A binder for this site on the DUF2267 domain-containing protein from Halostagnicola faces two kinds of chemistry at once. The target's helices present greasy leucines, valines and phenylalanines, which favor burial, beside glutamates and aspartates, which need water or a polar partner.

The target sequence: MERDEFYQTVEQRAELADREDAVDATRAVVRTLGEQLETDDAQRLHGELPEGIGDELTEGSDDERLSGEEFNQRIEKRATRVDTGDAETVAVAVVTTLLEHVDETERERLLERLEAFGYDELLEDIEAIDAG

The starting binder, a nanobody: QVQLQESGGGLVQAGGSLRLSCAASGSISGINIMGWYRQAPGKEREFVATIFATGNTIYADSVKGRFTISRDNAKNTVYLQMNSLKPEDTAVYYCAVIDLLLLFLGKRQRYWGQGTQVTVSS

Predicted structure:
């Protein structure tokens, strides 16, 4: 997927006003996503993304563990054209577009990361059963 | 939005089997967790089983080996095959769905079905 096609897809999915909004949103989301990735994971994904977009992914990689609220807050701080009410919408658009662009192996790795958040969400339910 | 419709409940004798289904409709991403919970009279709702988009599963200890969760992603449907049923399995069974992408983005939201009654007689 070419860089312009990536931005066009994000623009359409998030119903953004113009290309500059899509570029701004993509930069903010990809940089924040990269901060949650180990260096090796970020480098593999960089190779599958358009230049510029992949660079944002690797510049911040630090294997941080962010809450979803903290994730959204970082997007809001980094984006100059996205207001507080839109951060979730643009993040969904960018991450979905990214998942469609990468090959099956990297898609599965990202999916496993997302599912780890799902397991954490269920943990209280599971612990209640184990405690009984 | 998202609607969940359970089916397949009913009355069965101990040792019998039932298969529950839950179809999801509306705006839901394909990146989700689907699961089953149950609530017996006078008790709190408890976890039964969960299946992830990758196919990974988690079961409550009380149902391991007797219940099998599965999913059909093309139909947005989750199933619970319940074998070797016991009177203690009597409950209203609820389907639940969590959109993982929204969860990752800080929206802690579950969608619940209306429930289907399962009654196991001795």
């Amino acid at each position: 997927m070419e860089r312009d096609e990536f931005y066009q897809t994000v623009e359409q999915r998030a119903e953004l006003a113009d290309r500059e909004d899509a570029v701004d949103a993509t930069r903010a989301v990809v940089r924040t996503l990269g901060e949650q990735l180990e260096t090796d994971d970020a480098q593999r994904l960089h190779g599958e993304l358009p230049e510029g977009i992949g660079d944002e992914l690797t510049e911040g990689s630090d294997d941080e563990r962010l809450s979803g609220e903290e994730f959204n807050q970082r997007i809001e701080k980094r984006a100059t054209r996205v207001d507080t009410g839109d951060a979730e919408t643009v993040a969904v658009a960018v991450v979905t577009t990214l998942l469609e662009h990468v090959d099956e192996t990297e898609r599965e790795r990202l999916l496993e990361r997302l599912e780890a958040f799902g397991y954490d969400e269920l943990l209280e339910d599971i612990e209640a059963i184990d405690a009984g | 939005q998202v609607q969940l419709q359970e089916s397949g409940g009913g009355l069965v004798q101990a040792g019998g089997s039932l298969r529950l289904s839950c179809a999801a409709s509306g705006s839901i991403s394909g990146i989700n967790i689907m699961g089953w919970y149950r609530q017996a009279p006078g008790k709190e709702r408890e976890f039964v089983a969960t299946i992830f988009a990758t196919g990974n599963t988690i079961y409550a200890d009380s149902v391991k080996g007797r219940f099998t969760i599965s999913r059909d992603n093309a139909k947005n449907t989750v199933y619970l095959q319940m074998n070797s049923l016991k009177p203690e399995d009597t409950a209203v069974y609820y389907c639940a769905v969590i959109d993982l992408l929204l969860l990752f983005l800080g929206k802690r939201q579950r969608y619940w079905g209306q429930g289907t009654q399962v009654t196991v007689s001795s």

All binding effects here are estimated from computed structures, and none has been tested at the bench. Residues are numbered sequentially along each chain, not by an antibody scheme. Each round mutates the working design, meaning the best binder so far, and its mutations are dropped unless they improve on it.

## Round 1: A53V and L105Y

According to the prediction, the A53V/L105Y variant binds far worse than the starting design. Originally, the binder's Ala53 in CDR2 makes a backbone hydrogen bond to target Glu115, while Leu105 in CDR3 rests against target Phe71 and Ala91. Tyrosine's hydroxyl may suit that nonpolar spot poorly, but the variant has no reliable pose to confirm this.

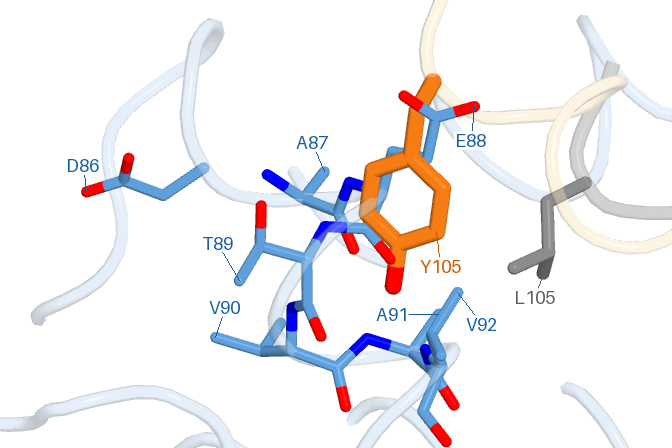
L105Y laid onto the earlier design's pose, with the old side chain gray, the new one orange, and target residues including Glu88, Ala91 and Val92 blue. In every panel, a dashed line is a polar contact in that particular model; only those that persist from model to model count as bonds in the text.

## Round 2: I98L and F104L

Following I98L and F104L, both in CDR3, the modeled complex is about equally stable. Binder Leu98 keeps isoleucine's contact with target Leu122 and adds Gly118. Leu104 loses target Gln36 but still meets Phe71, Leu114 and Phe117, suggesting that an aromatic ring is optional here. Neither mutation is kept.

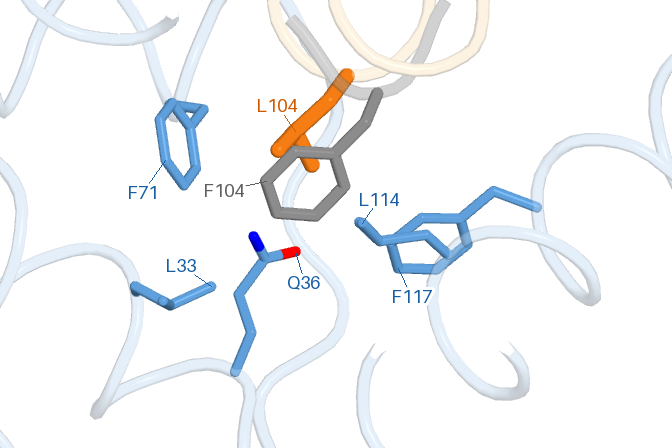
F104L beside target Gln36, Phe71, Leu114 and Phe117.

## Round 3: L103E and L105I

L103E and L105I may make the binder less potent, going by the prediction. Binder Leu103 lies against target Phe117 and Glu121, so glutamate could trade nonpolar packing for charge repulsion. Isoleucine at 105 changes the shape offered to target Phe71 and Ala91. The new contacts are uncertain.

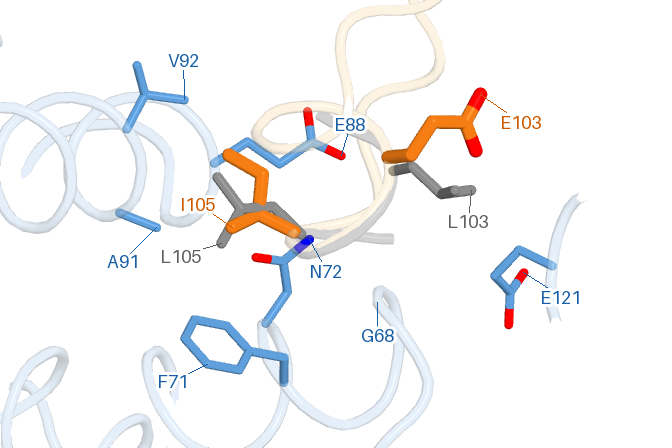
L105I and L103E with target Phe71, Ala91 and Glu121.

## Round 4: L103Q and L105T

With L103Q and L105T, the binder is predicted to fall far short of the working design. Both leucines become polar, which plausibly weakens their packing around target Phe117 and Phe71. The variant cannot be placed confidently, so this remains an inference.

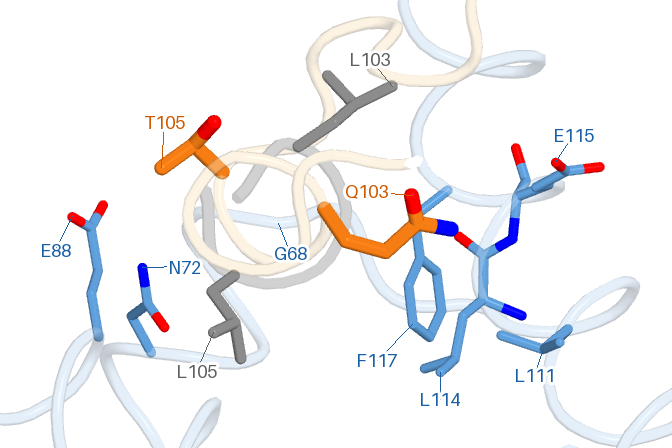
L105T and L103Q with target Asn72, Leu114 and Phe117.

## Round 5: L100Y and L101I

It would seem that L100Y and L101I leave predicted affinity far lower. In the working design, CDR3's Leu100 touches target Leu114 and Glu115, and Leu101 covers target Val92 and Val95. A bulky ring and an earlier branch point may fit these helices badly, though no dependable pose shows how.

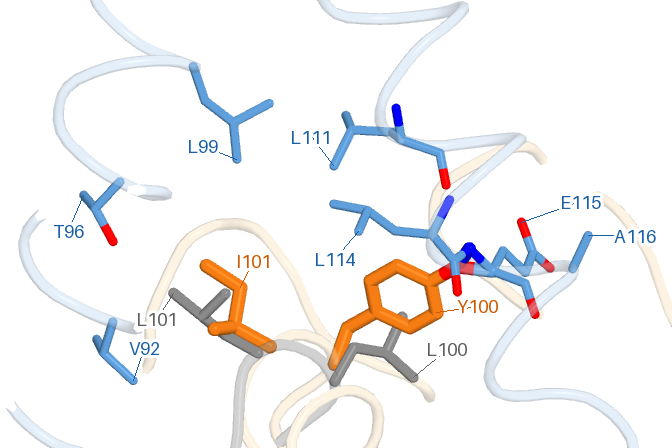
L100Y and L101I with target Val92, Leu114 and Glu115.

## Round 6: F52L and L105W

The F52L/L105W variant is predicted to bind worse than the working design. CDR2's Phe52 lies against target Glu115 and Tyr119, where leucine would offer less surface. Tryptophan at 105 could be too large beside target Phe71 and Ala91. Where either new side chain settles is unresolved.

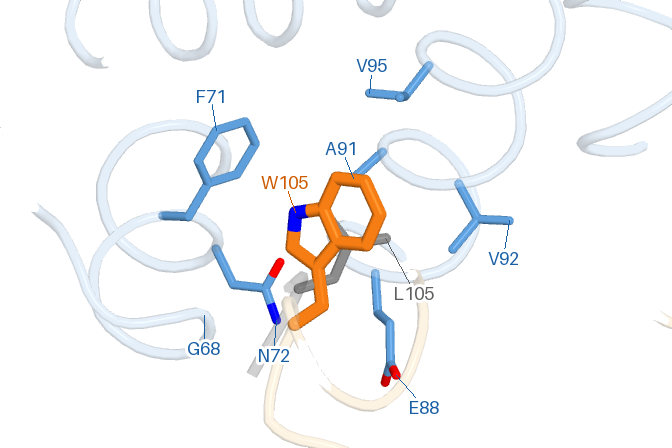
L105W with target Phe71, Ala91 and Val95.

## Round 7: L100Y and L102F

Following L100Y and L102F, the complex is expected to be far less stable. Binder Leu102 only grazes target Glu88 and Val92, so it has little packing to lose. Both variants with Tyr100 fare badly and lack a trustworthy pose, hinting at crowding near target Leu114, but neither isolates that mutation.

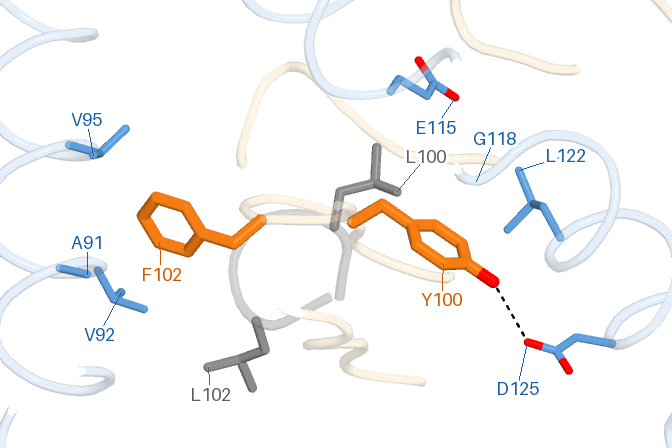
L100Y and L102F with target Val92, Glu115 and Leu122.

## Round 8: F52M and F104L

F52M and F104L may render the binder less potent in the model, and its placement becomes uncertain. Because Leu104 is tolerated in round 2, suspicion falls on binder position 52, where flexible methionine may be a poor substitute for a flat ring against target Glu115 and Tyr119.

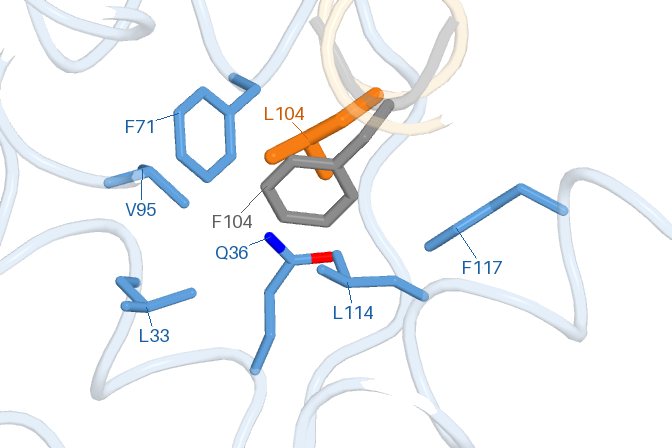
F104L with target Phe71, Val95, Leu114 and Phe117.

## Round 9: L100G and L105Y

Carrying L100G and L105Y, the binder underperforms the working design by a wide predicted margin. Glycine removes the side chain that meets target Leu114 and may loosen CDR3, while tyrosine again brings a hydroxyl toward target Phe71 and Ala91. Either could be responsible, and no clear pose emerges.

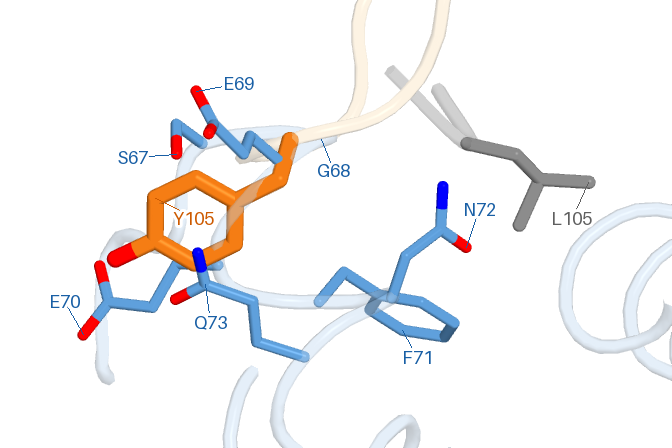
L105Y laid onto the earlier design's pose, near target Gly68, Phe71 and Asn72.

## Round 10: F104L and L105F

F104L and L105F appear to leave predicted affinity higher. The aromatic ring effectively moves one step along CDR3. Binder Leu104 gives up target Gln36 and Phe71 but holds Leu114 and Phe117. Phe105 retains target Phe71 and Ala91, reaches Val95, and makes a backbone hydrogen bond to Asn72.

Elsewhere, binder Glu44, Phe52 and Leu101 gain contacts with target Gly132, Leu122 and Thr96 respectively, while binder Ile33 leaves target Gly118. Phenylalanine may fill the nonpolar patch without tyrosine's hydroxyl or tryptophan's bulk, but the gain belongs to the pair. Both mutations enter the working design.

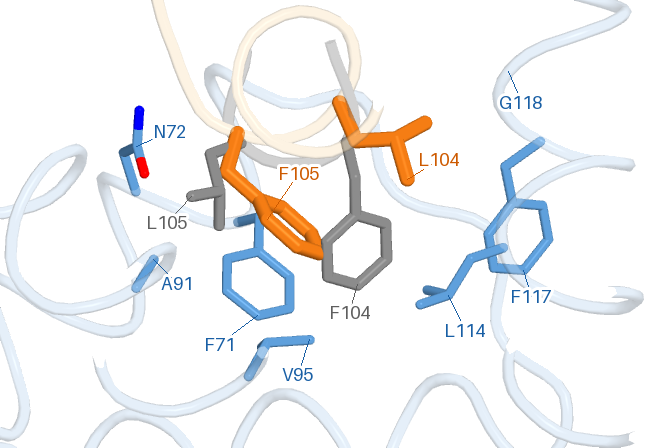
L105F and F104L with target Phe71, Asn72, Val95 and Phe117.

## Round 11: L104T and R108N

According to the prediction, the L104T/R108N variant binds worse than the new working design. Binder Thr104 keeps target Phe117 but loses Leu114. In CDR3, Arg108 forms salt bridges with target Glu121 and Asp125, whereas asparagine manages only a hydrogen bond to Asp125. Lost packing and lost charge pairing may both contribute.

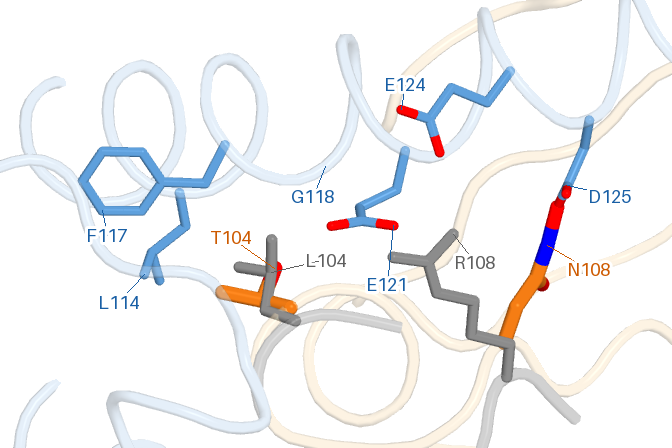
L104T and R108N with target Leu114, Phe117, Glu121 and Asp125.

## Round 12: L104F and R108Q

Following L104F and R108Q, the modeled complex is far less stable. The restored Phe104 adds target Gly68 and Phe71 to its contacts, but neutral Gln108 loses the salt bridges and merely brushes target Glu121. This again suggests that the positive charge matters, although adjacent rings at 104 and 105, or shifted contacts around binder Phe52, could share the blame.

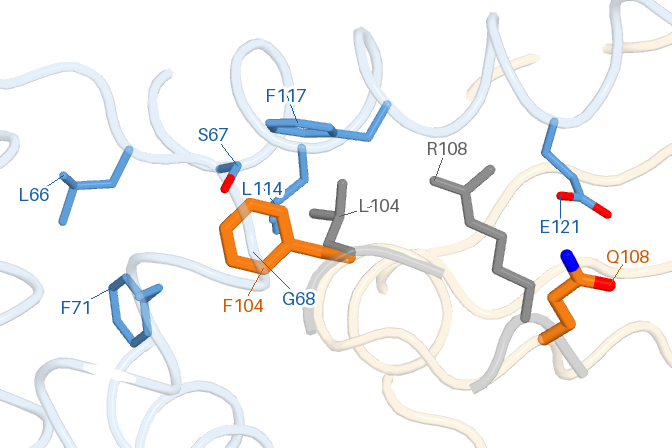
L104F and R108Q with target Gly68, Phe71, Phe117 and Glu121.

## Round 13: F52I and T54K

F52I and T54K may make the binder far less potent, the prediction suggests. The working design's Phe52 spans target Glu115, Gly118, Tyr119 and Leu122, and its Thr54 hydrogen bonds to Glu115 through both backbone and side chain. Lysine complements that acid in charge but may be too long to reproduce threonine's geometry, while isoleucine removes the ring. The new arrangement is unclear.

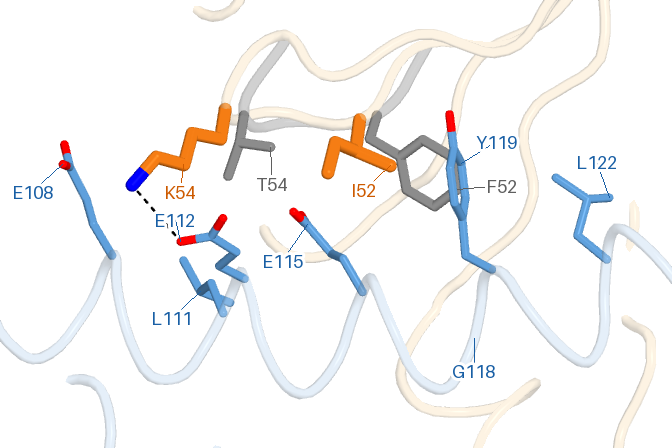
T54K and F52I with target Glu112, Glu115 and Tyr119.

## Round 14: L103V and G106S

With L103V and G106S, the binder is computed to trail the working design badly. Valine may not reach target Gly118 and Glu121 as Leu103 does. Binder Gly106 hardly contacts target Asn72 and Glu88, but could allow a CDR3 turn that serine resists. There is no reliable pose to check either idea.

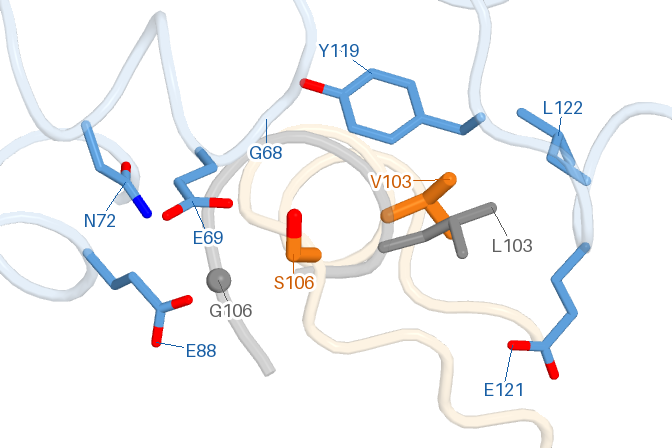
L103V and G106S with target Asn72, Glu88 and Glu121.

## Round 15: F52L and L104R

It would seem that F52L and L104R leave computed affinity far lower. Arginine puts a charge where binder Leu104 meets nonpolar target Leu114 and Phe117, and CDR2 again loses its ring beside target Tyr119. Both are plausible costs, though the variant's contacts cannot be assigned.

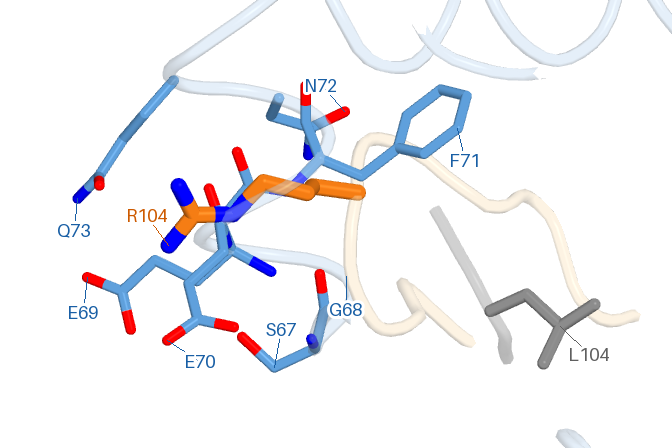
L104R laid onto the earlier design's pose, near target Gly68, Phe71 and Asn72.

## Round 16: A53V and R110Y

The A53V/R110Y variant is predicted to bind better than the working design. Binder Val53 preserves alanine's backbone hydrogen bond to target Glu115. In CDR3, Tyr110 replaces arginine's salt bridge to target Asp125 with a hydrogen bond, and binder Phe52 loses contact with target Leu122.

These contacts do not explain the gain. With binder Arg108 already paired to target Asp125, a second positive charge may simply be dispensable. Both mutations are carried forward.

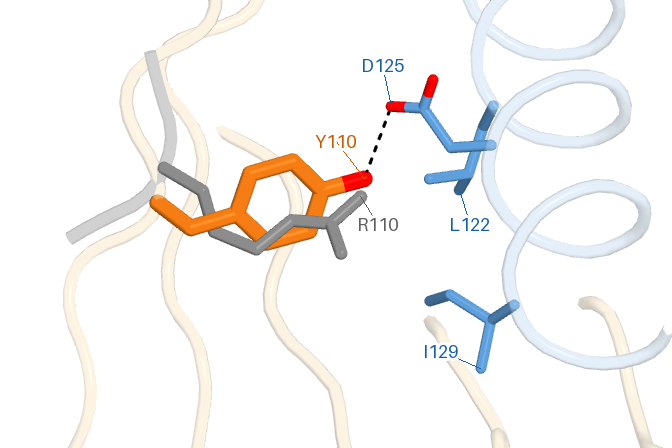
R110Y with target Leu122, Asp125 and Ile129.

## Round 17: V53P and I58R

Following V53P and I58R in CDR2, the complex is predicted to be far less stable. Proline has no backbone NH to donate, and position 53 loses its hydrogen bond to target Glu115. Binder Arg58 keeps isoleucine's contact with target Leu123 and gains a salt bridge to Glu127, but leaves Tyr119. That bridge and a new hydrogen bond from binder Asn56 to target Glu115 apparently cannot offset the losses.

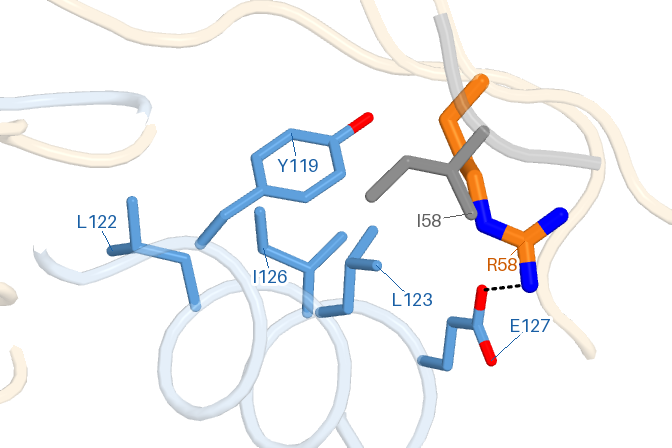
I58R with target Tyr119, Leu123 and Glu127.

## The resulting design

The best design comes from round 16 and carries A53V, F104L, L105F and R110Y: QVQLQESGGGLVQAGGSLRLSCAASGSISGINIMGWYRQAPGKEREFVATIFVTGNTIYADSVKGRFTISRDNAKNTVYLQMNSLKPEDTAVYYCAVIDLLLLLFGKRQYYWGQGTQVTVSS

It is predicted to bind far better than the starting nanobody, with moderate confidence in the modeled interface.

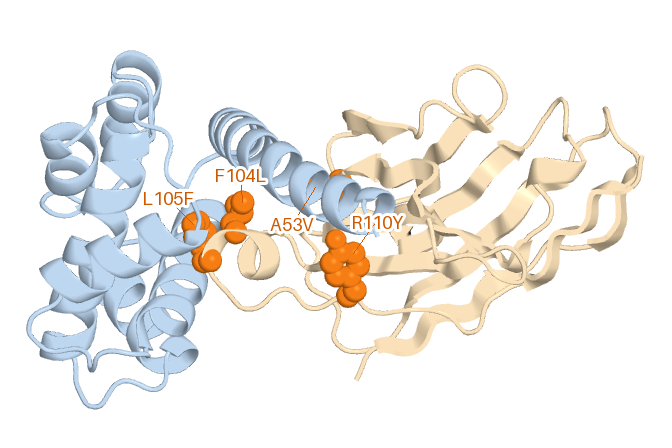
The final complex, with the target pale blue, the binder pale orange, and side chains that differ from the start as orange spheres.

## What this target wants

The predictions favor a hydrophobic CDR3 of closely matched shape: leucines at binder positions 100, 101, 103 and 104, and phenylalanine at 105 against target Phe71, Ala91 and Val95. In CDR2, they favor the Phe52 ring beside target Tyr119, with Val53 and Thr54 hydrogen bonding to target Glu115. Along the acidic edge, they favor binder Arg108 bridging target Glu121 and Asp125, while a neutral hydrogen bond donor serves at 110.

They disfavor variants with polar or charged residues at binder positions 103 to 105, tyrosine or glycine at 100, a nonaromatic residue at 52, proline at 53, or a neutral amide at 108. Because every mutation comes paired with another, these preferences are most persuasive where they recur with different partners.